# Mutating a minibinder against a DUF3291 domain-containing protein

The target was a DUF3291 domain-containing protein from Pseudomonadota.

Target sequence: MAQYELAQLNIALMKGPIDSALMADFVANLDRINALAEASAGYRWRLKTDDGNATALRPFGDEMLVNLSVWRDVQALRDFVFGPEHLAIMQQRRQWFEKMPQAYMVLWWVPAGVAPTVEDAKAALDHLRAHGPTPRAFTFRAAFPPPDAGAGHAAGQTAERFVDECPAG

Starting binder sequence: RREELVERIREAFRRAYFDDDEEDFLEEAVEYTGRALFSDDEGARRAAAEFVLEVVGMSEEEFRELLREVRR

Predicted structure:
């Protein structure tokens, strides 16, 4: 029984204020995409305000939208992120968001049942940006097992090392 | 044949979805989409096929031919 769950942060630079006409189509899709995530197998938690989303939060700056969530494991998140409905929204993101000059998404393990803080997420992203993928902060292609799992897959060698990363449980 | 289809999908994702420094996301998207195209679940195959036709922009006939070659 794993004692850890997967945290995910991504940030996105908005092309205009969240309440502008430019961002209206993104906001119109937001409830649907959040509902899709919440209905996904393995979904655990996401950062939100009383409005049901995180669009009012500015921990990375006034122009930076934040998404912070927790999932059972990497595969559960992968199933949501790379599903057709989510990819279709990703294709449209340049209507709403600028290109990011640095890594803008990071994964890490947190104790089960614990929601990560924005401070935890900032530290994970900073670590990934400074060191590349490590057991403390990583990516889909270079994922690491939870801290208590046996480490059969060395960090930083090759992306093809995912072959036997299927959930053992 | 599968290699050709996968490369067409990769090129389409690179062109329209991902920046040069997003190679990890690109390859994950390509791998995931490829698995869906050959899934035993007809609904998943249909959804993935419709998505690929839109993304890659190839004709439906060309796409079906590539899939047929890969399957059998």
């Amino acid at each position: 029984m794993a004692q850890y769950e997967l945290a995910q942060l991504n940030i996105a630079l908005m092309k205009g204020p969240i309440d502008s006409a430019l961002m209206a189509d993104f906001v119109a899709n937001l409830d649907r995409i959040n509902a899709l995530a919440e209905a996904s197998a393995g979904y655990r938690w996401r950062l939100k305000t009383d409005d049901g989303n995180a669009t009012a939060l500015r921990p990375f700056g006034d122009e930076m939208l934040v998404n912070l969530s927790v999932w059972r494991d990497v595969q559960a998140l992968r199933d949501f992120v790379f599903g057709p409905e989510h990819l279709a929204i990703m294709q449209q993101r340049r209507q709403w968001f600028e290109k990011m000059p640095q890594a803008y998404m990071v994964l890490w393990w947190v104790p089960a049942g614990v929601a990560p803080t924005v401070e935890d997420a900032k530290a994970a992203l900073d670590h990934l940006r400074a060191h590349g993928p490590t057991p403390r902060a990583f990516t889909f292609r270079a994922a690491f097992p939870p801290p208590d799992a046996g480490a059969g897959h060395a960090a930083g060698q090759t992306a093809e090392r995912f072959v036997d990363e299927c959930p053992a449980g | 044949r599968r290699e050709e289809l996968v490369e067409r999908i990769r090129e389409a994702f690179r062109r329209a979805y991902f920046d040069d420094d997003e190679e990890d996301f690109l390859e994950e998207a390509v791998e995931y989409t490829g698995r869906a195209l050959f899934s035993d679940d007809e609904g998943a195959r249909r959804a993935a096929a419709e998505f690929v036709l839109e993304v890659v922009g190839m004709s439906e006939e060309e796409f079906r031919e590539l899939l047929r070659e890969v399957r059998r």

All structures and binding outcomes were computed from models of the complex, and none was measured.

## Variant 1: A29W and Y32W

Versus the starting design, A29W with Y32W was predicted to bind far worse. In binder helix 2, A29 had rested against target F82, while Y32 had contacted target R78 and F82 and hydrogen-bonded to D79. The variant could not be placed reliably on the target. Two tryptophans may have been too bulky here, though their effects were not separated. The start remained the working design.

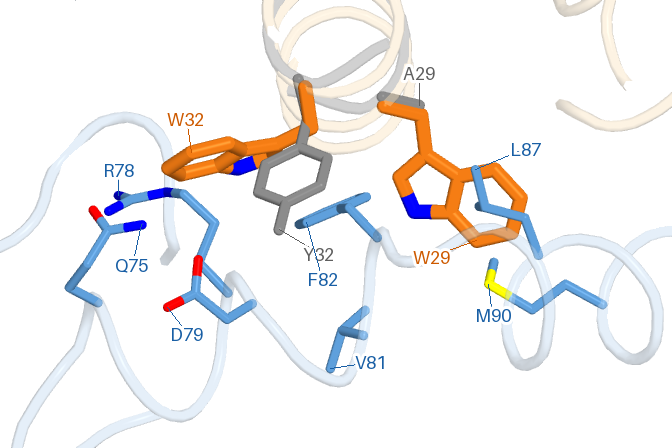
A29W and Y32W laid onto the earlier pose near target R78, D79 and F82, with old side chains gray, new ones orange and target residues blue. Only one of the repeated predictions is pictured each time, with dashes for its possible hydrogen bonds; the text follows the consensus of the predictions, so the two can differ.

## Variant 2: F25L and E50R

Predicted affinity following F25L and E50R increased over the working design. In helix 2, F25 had touched target F82, Y104, M105 and F140, whereas L25 kept only Y104. Position 50, in helix 3, made no lasting contact with either side chain. The contacts therefore did not explain the gain. Both mutations were carried forward.

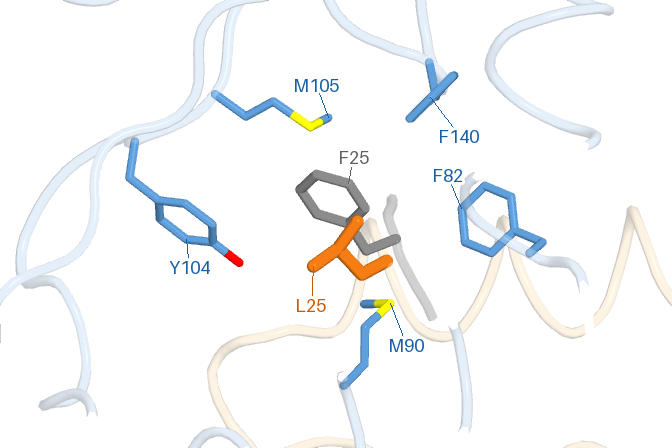
F25L with target F82, M90, Y104, M105 and F140.

## Variant 3: F18Q and D19W

F18Q and D19W likely made the binder looser than the working design. In the loop after helix 1, F18 had leaned on target M90, but Q18 only grazed R93. D19 had contacted target K99 and formed a salt bridge with R94, whereas W19 lay against M90 and R93. Binder Y17 gained contact with target M90 and a hydrogen bond to the L87 backbone, apparently too little compensation. Neither mutation was kept.

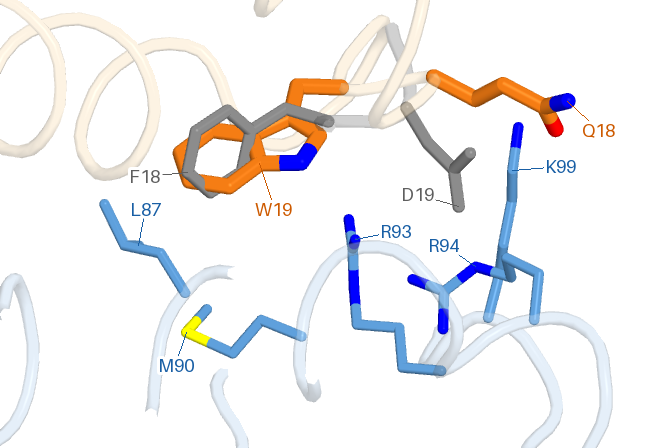
F18Q and D19W with target M90, R93, R94 and K99.

## Variant 4: E22D and L25D

Against the working design, E22D with L25D bound far worse in the prediction. Loop residue E22 had formed a salt bridge with target R93, and L25 had touched target Y104. No dependable binding arrangement emerged for the variant. A carboxylate at position 25 would face largely nonpolar side chains, where shedding its water was plausibly costly. The pair was dropped.

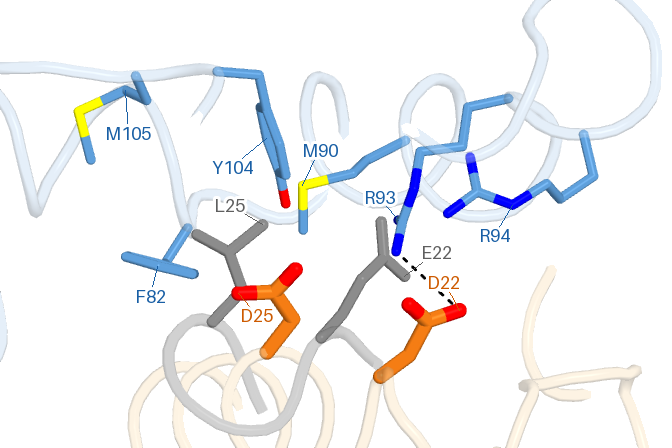
E22D and L25D with target F82, M90, R93 and Y104.

## Variant 5: F18V

With the working design as reference, computed affinity decreased sharply following F18V. The loop phenylalanine had contacted target M90, and with valine the binder's position became uncertain. A short, branched side chain may have lacked the necessary reach or altered the loop's shape. F18 stayed.

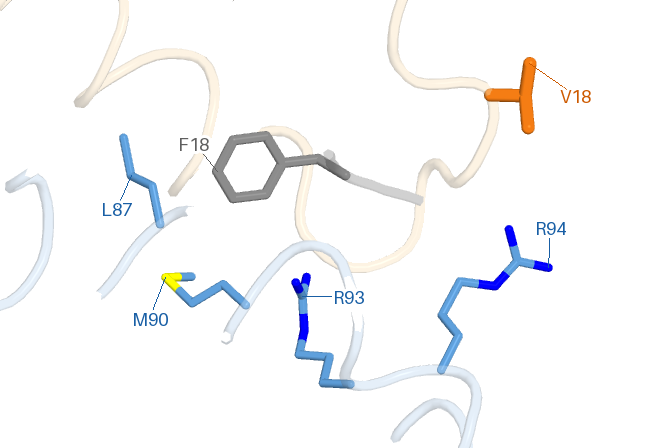
F18V laid onto the earlier pose near target L87, M90, R93 and R94.

## Variant 6: F51V and E60R

F51V and E60R were predicted to make a far tighter binder than the working design. In helix 3, F51 had only brushed target P84, but V51 settled against both P84 and L87. Binder R50 also gained contact with target P84 and a salt bridge with E85, suggesting that the smaller neighbor let the helix sit closer. Position 60, in helix 4, had no persistent contact before or after, though its contribution was not isolated. Both mutations were kept.

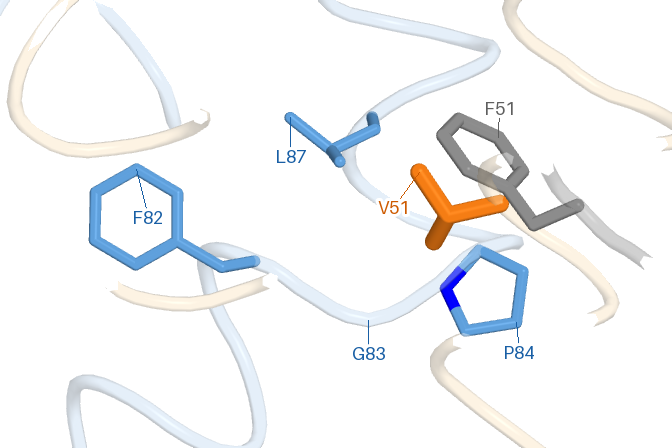
F51V with target F82, G83, P84 and L87.

## Variant 7: D20W and D21Y

Versus the working design, D20W with D21Y was modelled to bind about equally well. In the loop, D20 had skimmed target K99, and W20 found no steady partner. Y21 exchanged the salt bridge between D21 and target K99 for contact with Y104, while binder Y17 lost target Q91. The gain and losses may have cancelled. Both aspartates were retained.

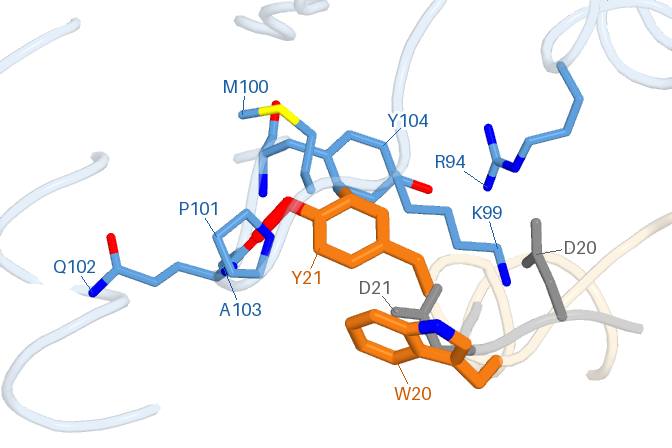
D20W and D21Y near target K99 and Y104, with the old binder laid onto the new pose.

## Variant 8: E22Y and E28R

Following E22Y and E28R, predicted affinity fell far below that of the working design. E22 had formed salt bridges with target R93 and R94, whereas Y22 simply lay against R93 and Y104. In helix 2, R28 still touched target F82 and F140 but lost the glutamate's salt bridge with R78. Removing two acids and adding a positive charge probably suited this arginine-rich surface poorly. Neither mutation was adopted.

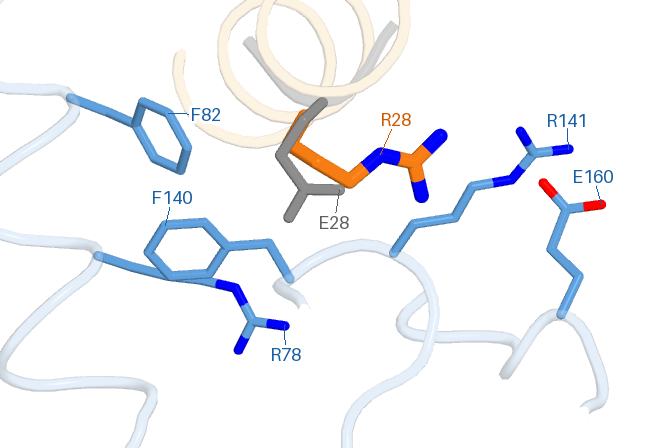
E28R with target R78, F82, F140 and R141.

## Variant 9: L25W and E28W

L25W and E28W were expected to make the binder far looser than the working design. There, L25 had nestled against target F82 and M90, and E28 had paired with target R78 while touching F82 and F140. The variant gave no trustworthy placement. Crowding around F82 and removal of the acid were both plausible causes. The pair was discarded.

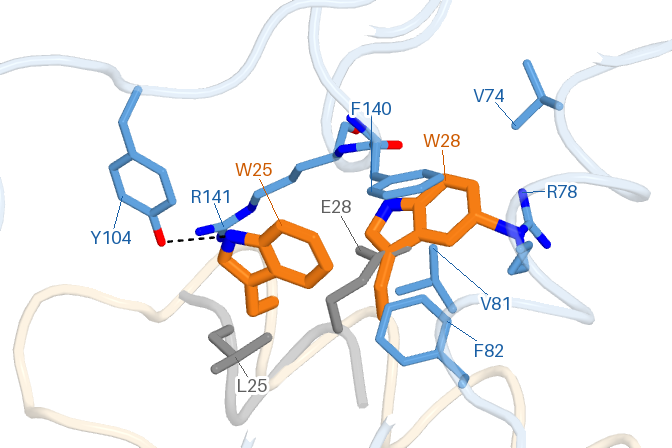
L25W and E28W with target R78, F82, Y104 and F140.

## Variant 10: R50E and V51F

Compared with the working design, R50E with V51F was predicted to bind worse. Both restored starting residues in helix 3. E50 lost the arginine's contact with target P84 and its salt bridge with E85, while F51 touched target P84 and L87 as valine had. The lost charge pair was the more visible explanation, although a cost from the larger ring remained possible. R50 and V51 stayed.

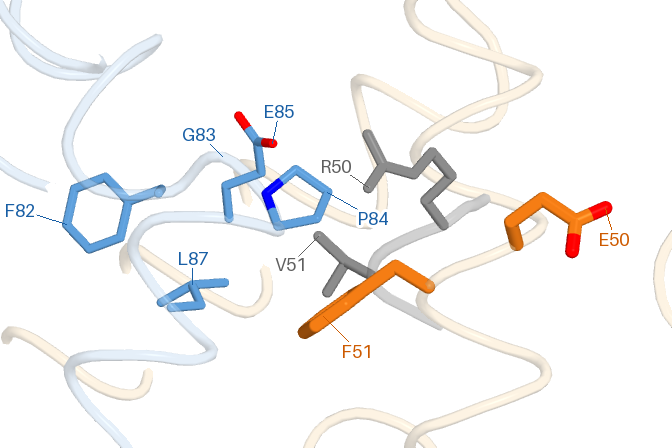
R50E and V51F with target P84, E85 and L87.

## Variant 11: E4A and E22D

Modelled affinity after E4A and E22D rose above that of the working design. Position 4, in helix 1, had no regular target contact in either form. The shorter D22 gave up salt bridges with target R93 and R94 for a hydrogen bond to Y104, and binder D19 picked up R93. This rearrangement may have suited the loop better. It also pointed to L25D as the likelier problem in variant 4, although the background differed. Both mutations were carried forward.

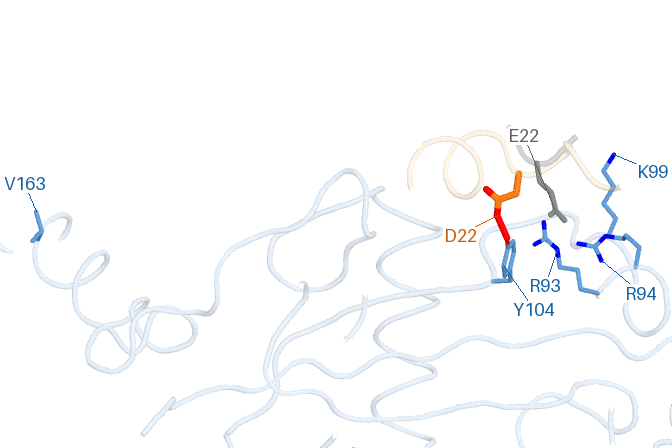
E22D with target R93, R94 and Y104.

## Variant 12: Y17F

Y17F was predicted to make the binder tighter than the working design. The loop residue's ring stayed against target M90 and Q91, while the hydrogen bond to the target L87 backbone disappeared, as did binder D19's salt bridge with target R93. These losses did not explain the gain, though the hydroxyl may have cost more to desolvate than its bond repaid. F17 was kept.

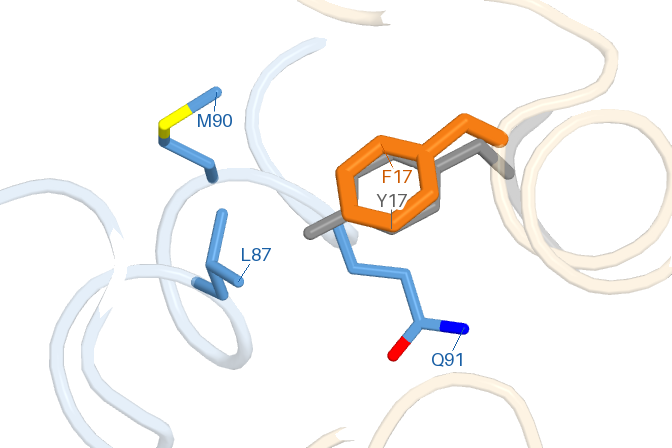
Y17F with target L87, M90 and Q91.

## Variant 13: F17M and E31R

Versus the working design, F17M with E31R was computed to bind worse. M17 kept target M90 and Q91, adding L87 and a backbone hydrogen bond to R93. In helix 2, E31 had formed a salt bridge with target R141, but R31 held no contact, possibly through charge repulsion. Binder D22 gained a salt bridge with target R93 but no longer lay against Y104. Binder A16 lost its hydrogen bond to target Q91, and L25 lost target F140. Neither mutation could be blamed alone, and both were dropped.

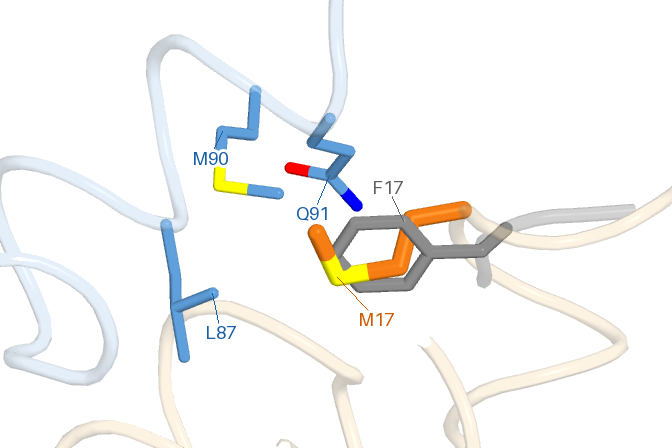
F17M with target L87, M90 and Q91.

## Variant 14: D19E and A29P

Expected affinity following D19E and A29P decreased relative to the working design. D19 had touched target R94, but E19 had no stable partner. Along the loop, D20 lost its salt bridge with target R93, and D22 let go of target Y104. P29 kept target F82 and added L87, but proline lacks a backbone NH and may have strained helix 2. The working design was unchanged.

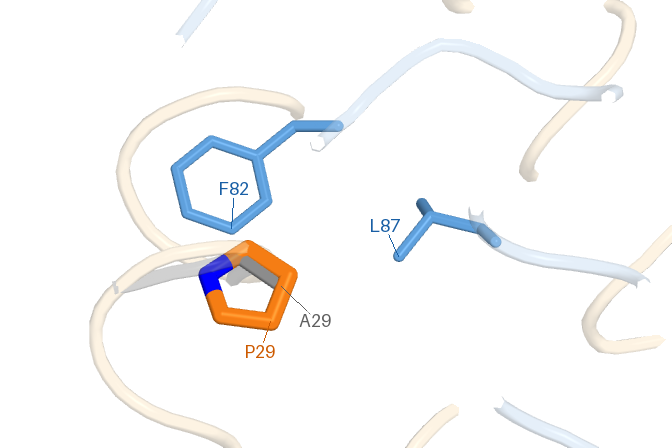
A29P with target F82 and L87.

## Variant 15: L25M and A29L

L25M and A29L made a looser binder than the working design in the model. L25 had contacted target F82, M90, M105 and F140, and M25 lost M90. L29 kept target F82 and reached L87, while binder F13 lost its own contact with L87. The larger residue at 29 may thus have displaced an existing interaction. Neither mutation was kept.

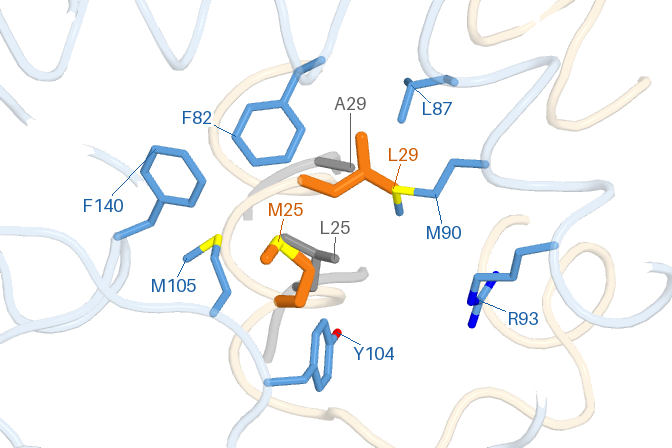
L25M and A29L with target F82, L87, M90, M105 and F140.

## Variant 16: Y32M and V55Q

Against the working design, Y32M with V55Q was predicted to bind far worse. M32 kept target R78 and F82 but lost the hydrogen bond to D79. In helix 3, Q55 retained target A88 and a backbone hydrogen bond to Q91, but lost valine's nonpolar contacts with P84 and L87. Binder A16, D19 and D20 also lost interactions with target Q91, R94 and R93, respectively. New contacts from binder F17 and F18 apparently could not compensate. Both mutations were rejected.

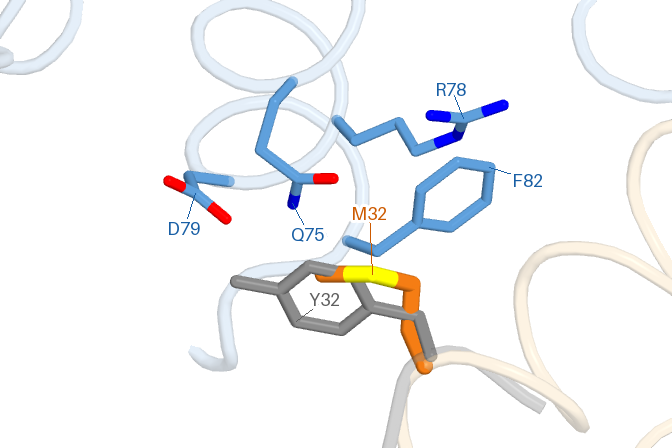
Y32M with target Q75, R78, D79 and F82.

## The final design and what the target favored

The best design was variant 12, carrying E4A, Y17F, E22D, F25L, E50R, F51V and E60R. It was predicted to bind far better than the start, and its interface was modelled with confidence.

Final binder sequence: RREALVERIREAFRRAFFDDDDEDLLEEAVEYTGRALFSDDEGARRAAARVVLEVVGMSREEFRELLREVRR

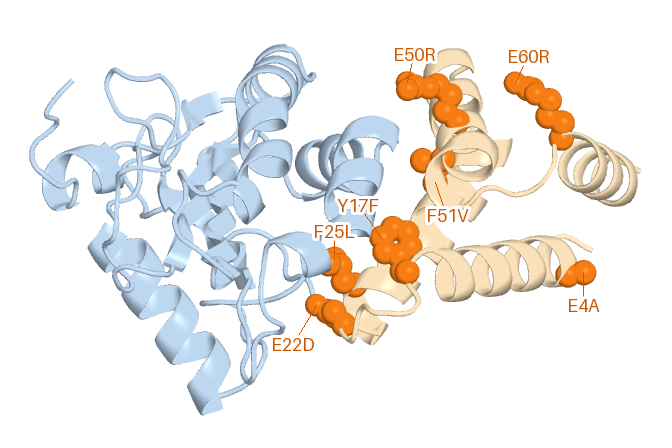
The whole final complex, with the target pale blue, the binder pale orange and side chains that differ from the start as orange spheres.

The predictions favored compact nonpolar side chains on binder helices 2 and 3: L25 against target F82, M90, M105 and F140, A29 against F82, and V51 and V55 against P84 and L87. They favored aromatic residues at binder 17, 18 and 32, with single mutations supporting phenylalanine over tyrosine at 17 and over valine at 18. Y32 supplied a hydrogen bond to target D79.

Around this patch, the models favored complementary charge, with binder D20 facing target R93, E28 facing R78, E31 facing R141 and R50 facing E85. Short acids also suited the loop, where D19 met target R94 and D22 met target Y104.

Mostly on the evidence of paired mutations, the predictions argued against tryptophans on the contact face of helix 2, an acid at 25, proline or leucine at 29, arginine at 28 or 31, and glutamine at 18 or 55.